# Side-chain chemistry of a minibinder against MraZ

The site on the transcriptional regulator MraZ poses a problem of mixed chemistry. Aromatic and aliphatic side chains lie among acidic and basic ones across helices, strands and loops, so a partner must cover nonpolar surface without stranding charges. The binder here is a 67-residue miniprotein.

Target sequence: MFRGSFEHAIDDKGRLSIPARYREILKRRRERELILVDPLFDACIVAYPIKAWQQIEQNLLSHGNSDRKFREYARLISAHAVESTVDSQGRILIPPQLREKADLRRDVVIVGVLDKIEIWNRERWTSFCAQERDPEDYAGKLAELGIRV

Starting binder: SVHILYAKRDGDEVYLPLLYVDEEILAPVDALADKDGNIFAARFYKEGVDAEEIQEAAREIVAKLNQ

The predicted pose of the binder on its target:
Amino acid sequence: MFRGSFEHAIDDKGRLSIPARYREILKRRRERELILVDPLFDACIVAYPIKAWQQIEQNLLSHGNSDRKFREYARLISAHAVESTVDSQGRILIPPQLREKADLRRDVVIVGVLDKIEIWNRERWTSFCAQERDPEDYAGKLAELGIRV
Amino acid sequence: SVHILYAKRDGDEVYLPLLYVDEEILAPVDALADKDGNIFAARFYKEGVDAEEIQEAAREIVAKLNQ
């Protein structure tokens, strides 16, 4: 659903315009709320539509007794999740703590990853994309080095 | 072990945001599978993820969604 990448800027108040294409998708779903999370293993912030986040919460609760690392992950991602509503000008506020964790400065790249949105420091996104990868690594063998959706 | 965060069907494709956990690593895998659960694209964030375990989990998850 969310696709492509867009170079945008965060203003001095920490606000970021959501691409018009993504705002149309959210409007059709009747969603204006995004949940911003630190995914704990990448240099980006992830924004989930609230309905997707609710499913994540259900799955986190249903696996609470199975795996210690999973429970720790569930606790950390939930504790730092922040709701941010798309305002009348199509912008969200990214809290300072999340901006600091992902090194989000003025220049960012907003990346659509199907049902979620990623917000990257522009230089870090450029470096991530510049890594040498074999895009012809096979569908069933993309496990170690997959690079495209 | 493989945990699903949620599943979303979009036509003939299923989006599977997975979390791979073993003794050494915890890593997400963003997978796309067909209607039978066969992964045809994935984004991996760390090395050391067992690809066969991921594919097997995807088939089980999609089978449950098809019920």
């Amino acid at each position: 659903m969310f696709r492509g990448s867009f170079e945008h800027a965060i203003d001095d108040k920490g606000r970021l315009s959501i691409p018009a294409r993504y705002r149309e998708i959210l409007k059709r779903r009747r969603e204006r709320e995004l949940i911003l999370v630190d995914p704990l293993f990448d240099a980006c912030i992830v924004a989930y539509p609230i309905k997707a986040w609710q499913q994540i919460e259900q799955n986190l609760l249903s696996h609470g007794n199975s795996d210690r690392k999973f429970r720790e992950y569930a606790r950390l991602i939930s504790a730092h999740a922040v709701e941010s509503t798309v305002d009348s000008q199509g912008r969200i506020l990214i809290p300072p703590q999340l901006r600091e964790k992902a090194d989000l400065r003025r220049d960012v790249v907003i990346v659509g990853v199907l049902d979620k949105i990623e917000i990257w420091n522009r230089e870090r996104w450029t470096s991530f994309c510049a890594q040498e990868r074999d895009p012809e690594d096979y569908a069933g063998k993309l496990a170690e080095l997959g690079i495209r959706v | 072990s493989v945990h699903i965060l949620y599943a979303k069907r979009d036509g003939d494709e299923v989006y599977l945001p997975l979390l791979y956990v073993d003794e050494e690593i915890l890593a997400p895998v963003d997978a796309l599978a067909d209607k039978d659960g066969n992964i045809f694209a994935a984004r991996f964030y760390k090395e050391g993820v067992d690809a066969e375990e991921i594919q097997e989990a995807a088939r089980e998850i999609v089978a449950k969604l098809n019920q």

All structures and binding changes are computational predictions, not measurements. Each mutant is made from, and compared with, the best design so far, called the reference. Substituted residues always belong to the binder, and the residues they touch to the target.

## 1. Position 15

The first mutant has isoleucine in place of Tyr15, on strand 2. The starting design cannot be placed reliably on MraZ, so the tyrosine's contacts are unknown. The predicted verdict is a gain, and this mutant becomes the reference. Ile15 rests against target Met1 and Leu114, a nonpolar pair that probably suits a compact aliphatic side chain.

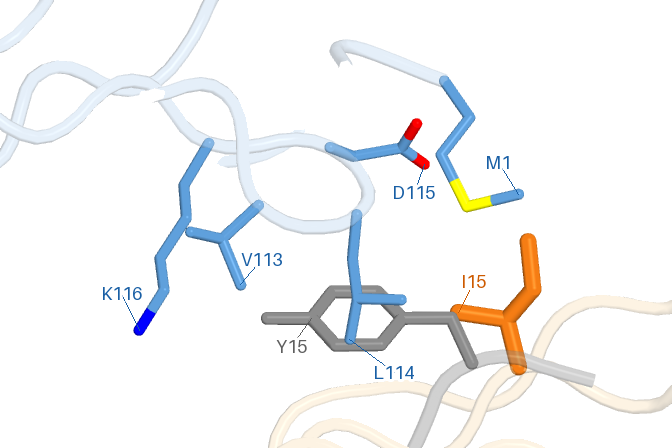
Isoleucine (orange) in place of Tyr15 (gray), with target residues in blue, including Met1 and Leu114. Throughout, dashed lines are the polar contacts of just the one model drawn; the description keeps to bonds found in a majority of the models.

## 2. Positions 5 and 25

Valine stands in place of Leu5, and threonine in place of Ile25. Leu5, on strand 1, touches target Ile56 and hydrogen-bonds through its backbone to Asn59, while loop residue Ile25 grazes Lys69. Following these substitutions, the modelled complex is less stable. Its arrangement becomes uncertain; valine may lack leucine's reach, but either change could be responsible.

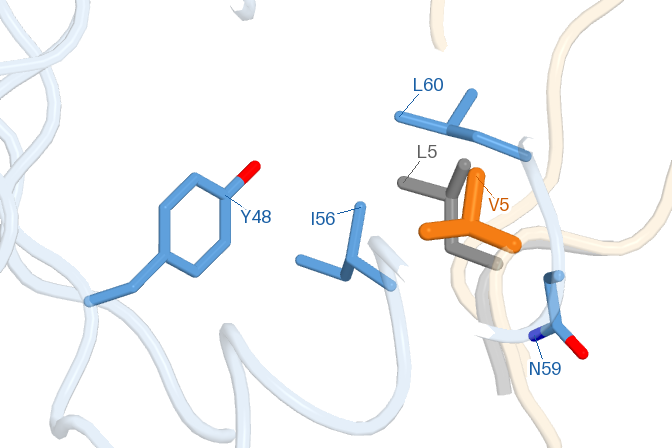
Valine in place of Leu5, with target Ile56, Asn59 and Leu60.

## 3. Position 41

This mutant has glutamate in place of Ala41, a strand 4 residue that brushes target Ile147. It is predicted to bind about as well as the reference, which is retained. Glu41 only skims Ile147 and Arg148. Binder Glu47 gains contact with target Asp137 and Tyr138, though repulsion between the two acids may offset any benefit.

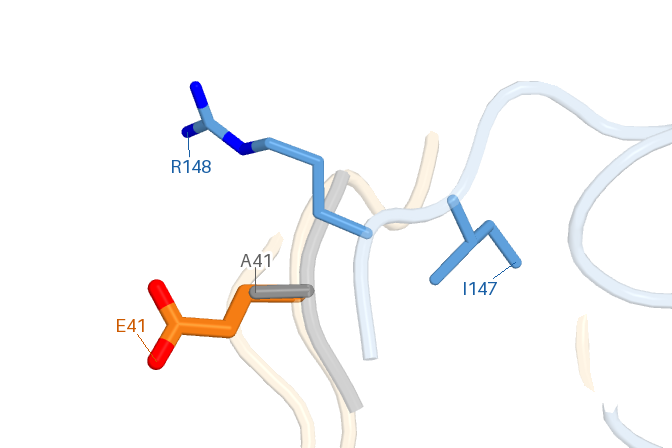
Glutamate in place of Ala41, with target Ile147 and Arg148.

## 4. Positions 5 and 32

Threonine in place of Leu5 accompanies phenylalanine in place of Leu32. The leucines lie against target Ile56 and, from strand 3, Leu114, respectively. Predicted affinity declines, and no dependable binding geometry emerges. Both mutants with a shorter, β-branched residue at position 5 thus lose ground, although neither isolates that change.

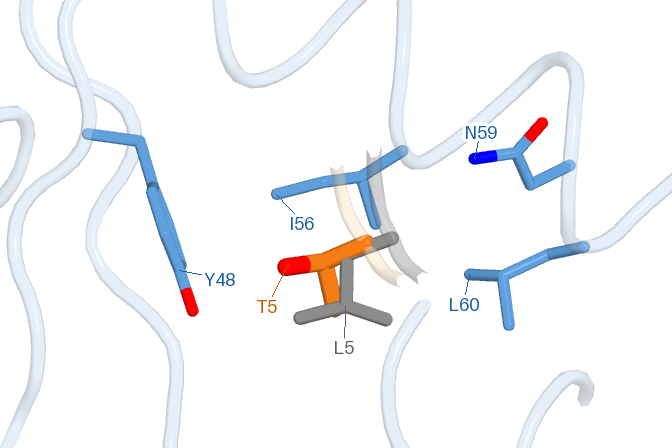
Threonine in place of Leu5, with target Tyr48, Ile56 and Asn59.

## 5. Positions 4 and 41

Leucine in place of Ile4, on strand 1, joins glutamate in place of Ala41. The original residues lightly touch target Asn59 and Ile147, respectively. Introducing the pair leaves predicted affinity about level, and neither is kept.

Leu4 remains peripheral, while Glu41 forms a salt bridge with target Arg148. Binder Ala42 gains a backbone hydrogen bond to that arginine, and binder Phe44 and Tyr45 reach target Val149 and Phe41. Binder Leu26 loses Phe41, so the gains and the loss may cancel.

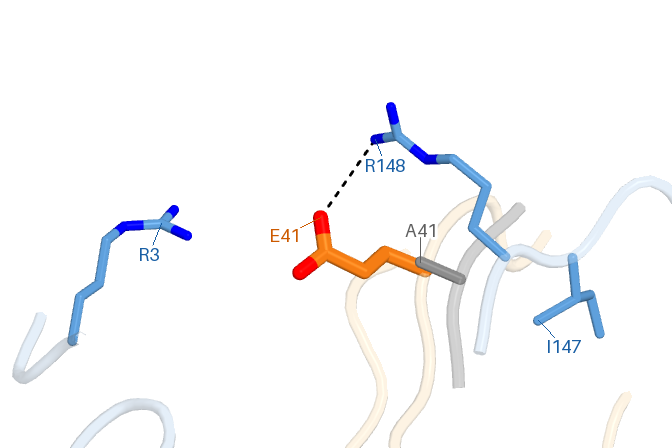
Glutamate in place of Ala41, with target Arg3, Ile147 and Arg148.

## 6. Position 22

Glutamate stands in place of Asp22, a loop residue whose backbone hydrogen-bonds to target Lys69. The model finds no real change from the reference, which stays. Glu22 keeps the charge but only brushes the lysine, suggesting that this hydrogen bond is dispensable.

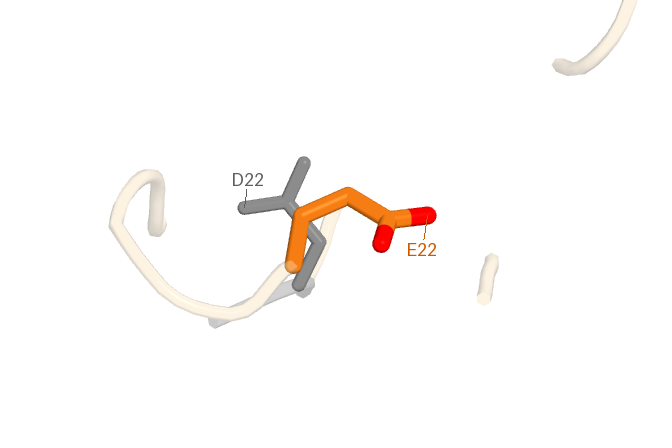
Glutamate in place of Asp22, with no target residue near enough to draw.

## 7. Positions 6 and 43

This mutant has tryptophan in place of Tyr6 and serine in place of Arg43. Tyr6, on strand 1, lies against target Gln55, Ile56 and Asp115 and hydrogen-bonds to the aspartate. Arg43, on strand 4, grazes Val111, Val113, Glu118 and Trp125. The computed verdict is a loss, with the binder's placement unresolved. Removing the tyrosine hydroxyl or the positive charge could each account for it.

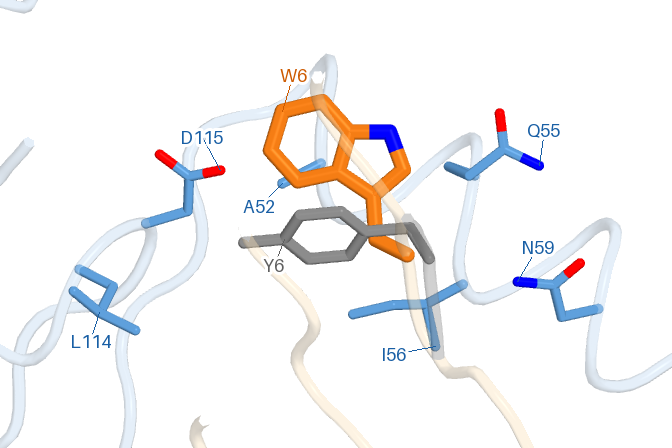
Tryptophan in place of Tyr6, with target Gln55, Ile56 and Asp115.

## 8. Position 43

The sole substitution is phenylalanine in place of Arg43, whose light contacts include target Glu118 and Trp125. The complex is predicted to be far less stable, and no reliable arrangement is found. Such faint contacts hardly explain so large a loss. The arginine's charge may complement nearby target acids, which a phenyl ring cannot do.

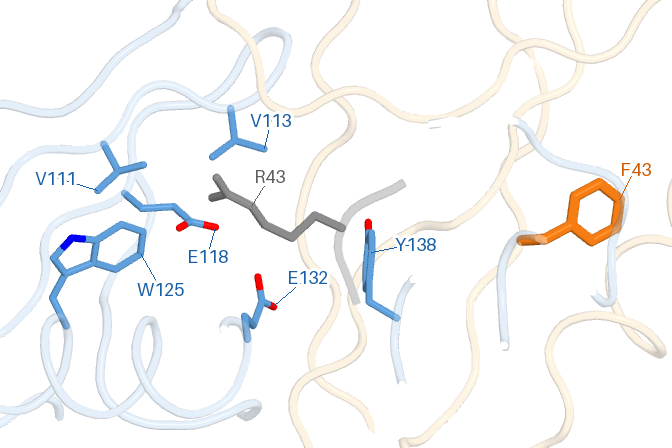
Phenylalanine in place of Arg43, overlaid on the reference pose, with target Val113, Glu118, Trp125 and Glu132.

## 9. Positions 26 and 45

Isoleucine stands in place of Leu26, and alanine in place of Tyr45. Leu26, on strand 3, meets target Phe41, Lys69 and Tyr73; loop residue Tyr45 touches Phe128 and hydrogen-bonds to Glu118. Relative to the reference, this is a poorer predicted binder, with no well-defined orientation. Alanine offers neither ring nor hydroxyl, a plausible cause, though branching at position 26 may contribute.

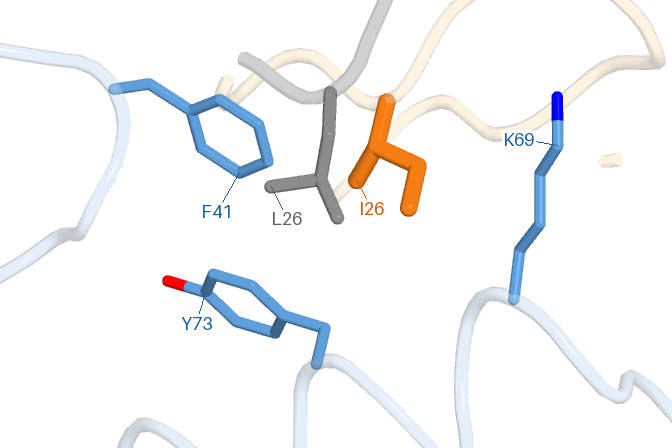
Isoleucine in place of Leu26, with target Phe41, Lys69 and Tyr73.

## 10. Positions 21 and 27

Tyrosine in place of Val21 is paired with glutamate in place of Ala27. Val21, on strand 2, rests against target Lys69, and Ala27, on strand 3, skims Phe41. Modelled affinity declines, and the fit becomes uncertain. Tyrosine may crowd its site, or the carboxylate may sit poorly beside an aromatic ring.

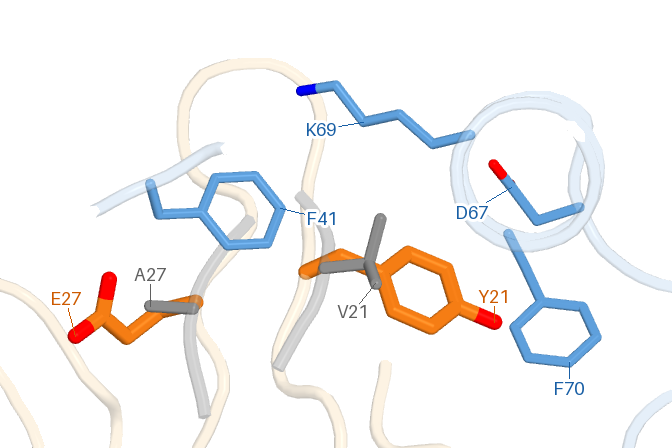
Tyrosine in place of Val21 and glutamate in place of Ala27, with target Phe41, Lys69 and Phe70.

## 11. Positions 6 and 30

This mutant has isoleucine in place of Tyr6 and asparagine in place of Asp30. Tyr6 hydrogen-bonds to target Asp115. Asp30, on strand 3, touches Val113 and Leu114 and forms a salt bridge with Lys116, despite lying near acidic Glu118. The substitutions sharply lower predicted affinity, leaving no credible placement. Giving up both polar anchors probably outweighs any relief of repulsion.

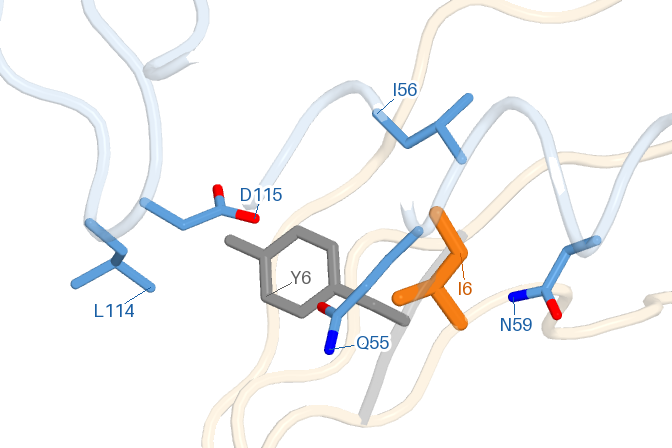
Isoleucine in place of Tyr6, with target Gln55, Ile56 and Asp115.

## 12. Positions 15 and 43

Methionine stands in place of both Ile15, which contacts target Met1 and Leu114, and Arg43, which lies near Glu118. The prediction is a large regression from the reference, without a settled geometry. Every mutant lacking the charge at position 43 fares worse, so Met15 need not be the cause.

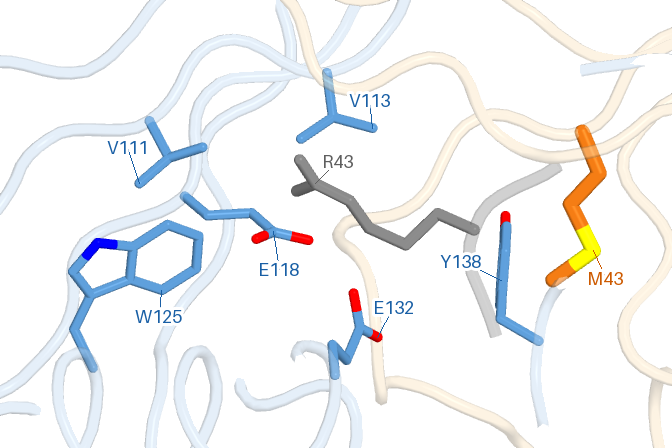
Methionine in place of Arg43, overlaid on the reference pose, with target Val113, Glu118 and Trp125.

## 13. Positions 19 and 26

Lysine in place of Leu19 accompanies tyrosine in place of Leu26. Leu19, on strand 2, sits against target Phe41, Phe70 and Tyr73, while Leu26 touches Phe41, Lys69 and Tyr73. The predicted verdict is a heavy loss, and the binder cannot be positioned with confidence. Burying a charge in this aromatic cluster is probably costly, and tyrosine may overfill the adjoining space.

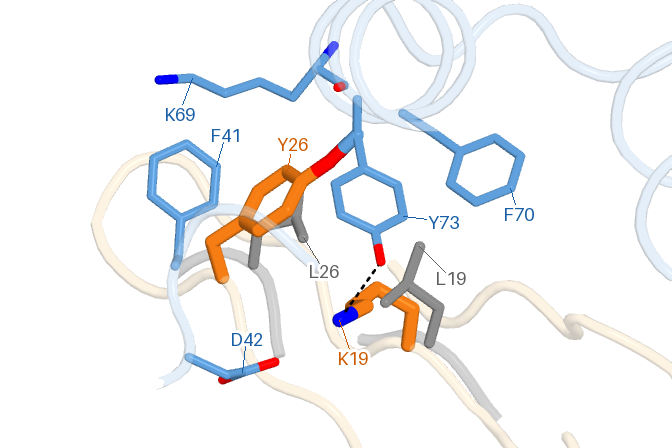
Lysine in place of Leu19 and tyrosine in place of Leu26, with target Phe41, Lys69, Phe70 and Tyr73.

## 14. Positions 19 and 26

The same leucines, both touching target Phe41 and Tyr73, change again: phenylalanine in place of Leu19, and alanine in place of Leu26. The modelled complex is more stable, and this mutant becomes the reference.

Phe19 contacts all three target rings, whereas Ala26 retains only Lys69. Binder Leu5 gains target Phe70 and Tyr73, and binder Ala27 settles against Phe41, although binder Asp30 and Tyr45 lose some packing. The small residue may make room for the larger ring, but their contributions cannot be separated.

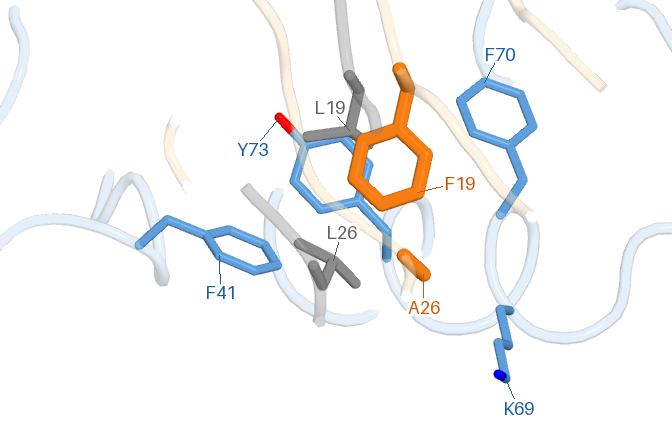
Phenylalanine in place of Leu19 and alanine in place of Leu26, with target Phe41, Lys69, Phe70 and Tyr73.

## 15. Positions 14 and 44

Isoleucine stands in place of Val14, and methionine in place of Phe44. Val14, on strand 2, has no consistent partner, and Phe44, on strand 4, brushes target Asp137, Tyr138 and Ala139. The mutant is predicted to bind about as well as the reference, which stands. Ile14 finds no steady partner either, and Met44 only grazes Tyr138 and Leu142, so both positions appear marginal.

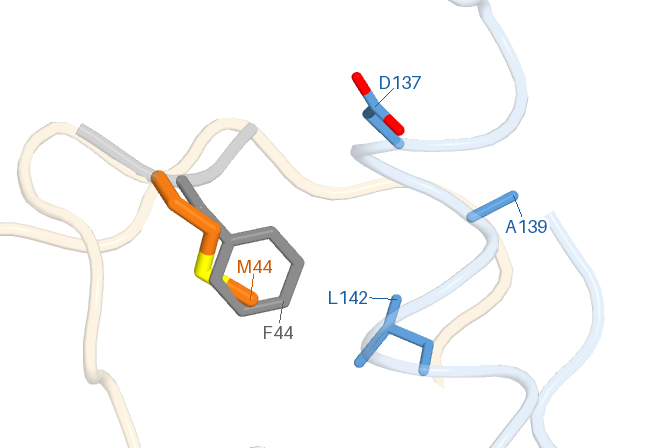
Methionine in place of Phe44, with target Asp137, Ala139 and Leu142.

## 16. Positions 17 and 41

This mutant has leucine in place of Pro17 and glutamate in place of Ala41. Pro17, on strand 2, makes no lasting target contact, and Ala41 skims target Leu142 and Ile147. Predicted affinity improves greatly, and both substitutions are kept.

Leu17 lightly touches target Tyr48, Ile56 and Leu114, and Glu41 brushes Ile147 and Arg148. Binder Leu5 gains target Leu60, and the backbone of binder Ala7 hydrogen-bonds to Gln55. Replacing proline restores a backbone NH and may regularize the sheet. Glu41 was neutral in an earlier reference, which points toward Leu17, but leucine is never tested alone.

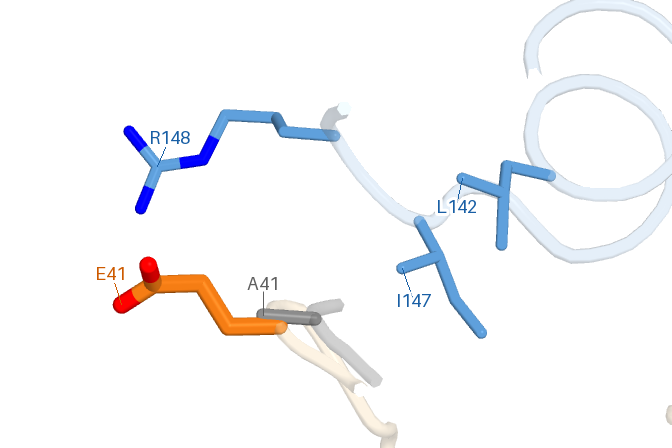
Glutamate in place of Ala41, with target Leu142, Ile147 and Arg148.

## What MraZ asks of a binder

The best design carries Ile15, Leu17, Phe19, Ala26 and Glu41. It is predicted to bind far better than the starting design, with a confidently modelled interface.

Final binder: SVHILYAKRDGDEVILLLFYVDEEIAAPVDALADKDGNIFEARFYKEGVDAEEIQEAAREIVAKLNQ

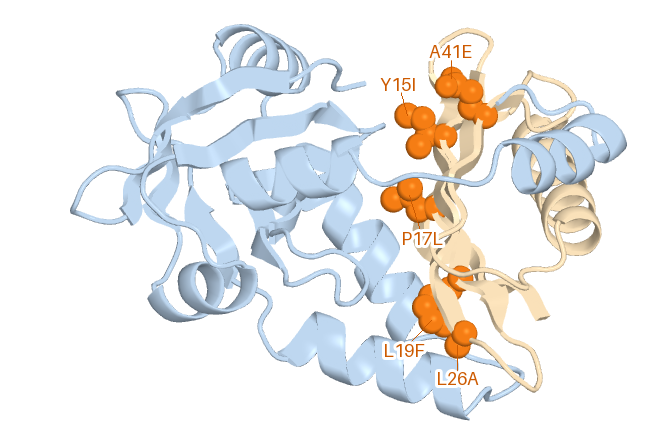
The final complex, with MraZ pale blue, the binder pale orange and substituted side chains as orange spheres.

The predictions favor nonpolar side chains on two patches. Binder Phe19 and Leu5 cover the target's Phe70 and Tyr73, with Phe19 also reaching Phe41 and a small alanine alongside at position 26. Aliphatic Ile15 and Leu32 cover target Met1 and Leu114. Leucine at position 17 is favored over proline, at least together with Glu41.

Around these patches, the predictions favor keeping matched polar groups. In the final model, binder Tyr6 hydrogen-bonds to target Asp115, while binder Asp30 and Tyr45 engage target Lys116. Binder Arg43, the one residue whose replacement alone causes a large predicted loss, forms a salt bridge with target Asp42.

The main thing to avoid is losing that arginine. On the weaker evidence of paired substitutions, the predictions also disfavor shortening Leu5, placing charge at positions 19 or 27, enlarging positions 21, 26 or 32, and removing the polar groups at positions 6, 30 and 45. Conservative changes at positions 4, 14, 22 and 44 are expected to matter little.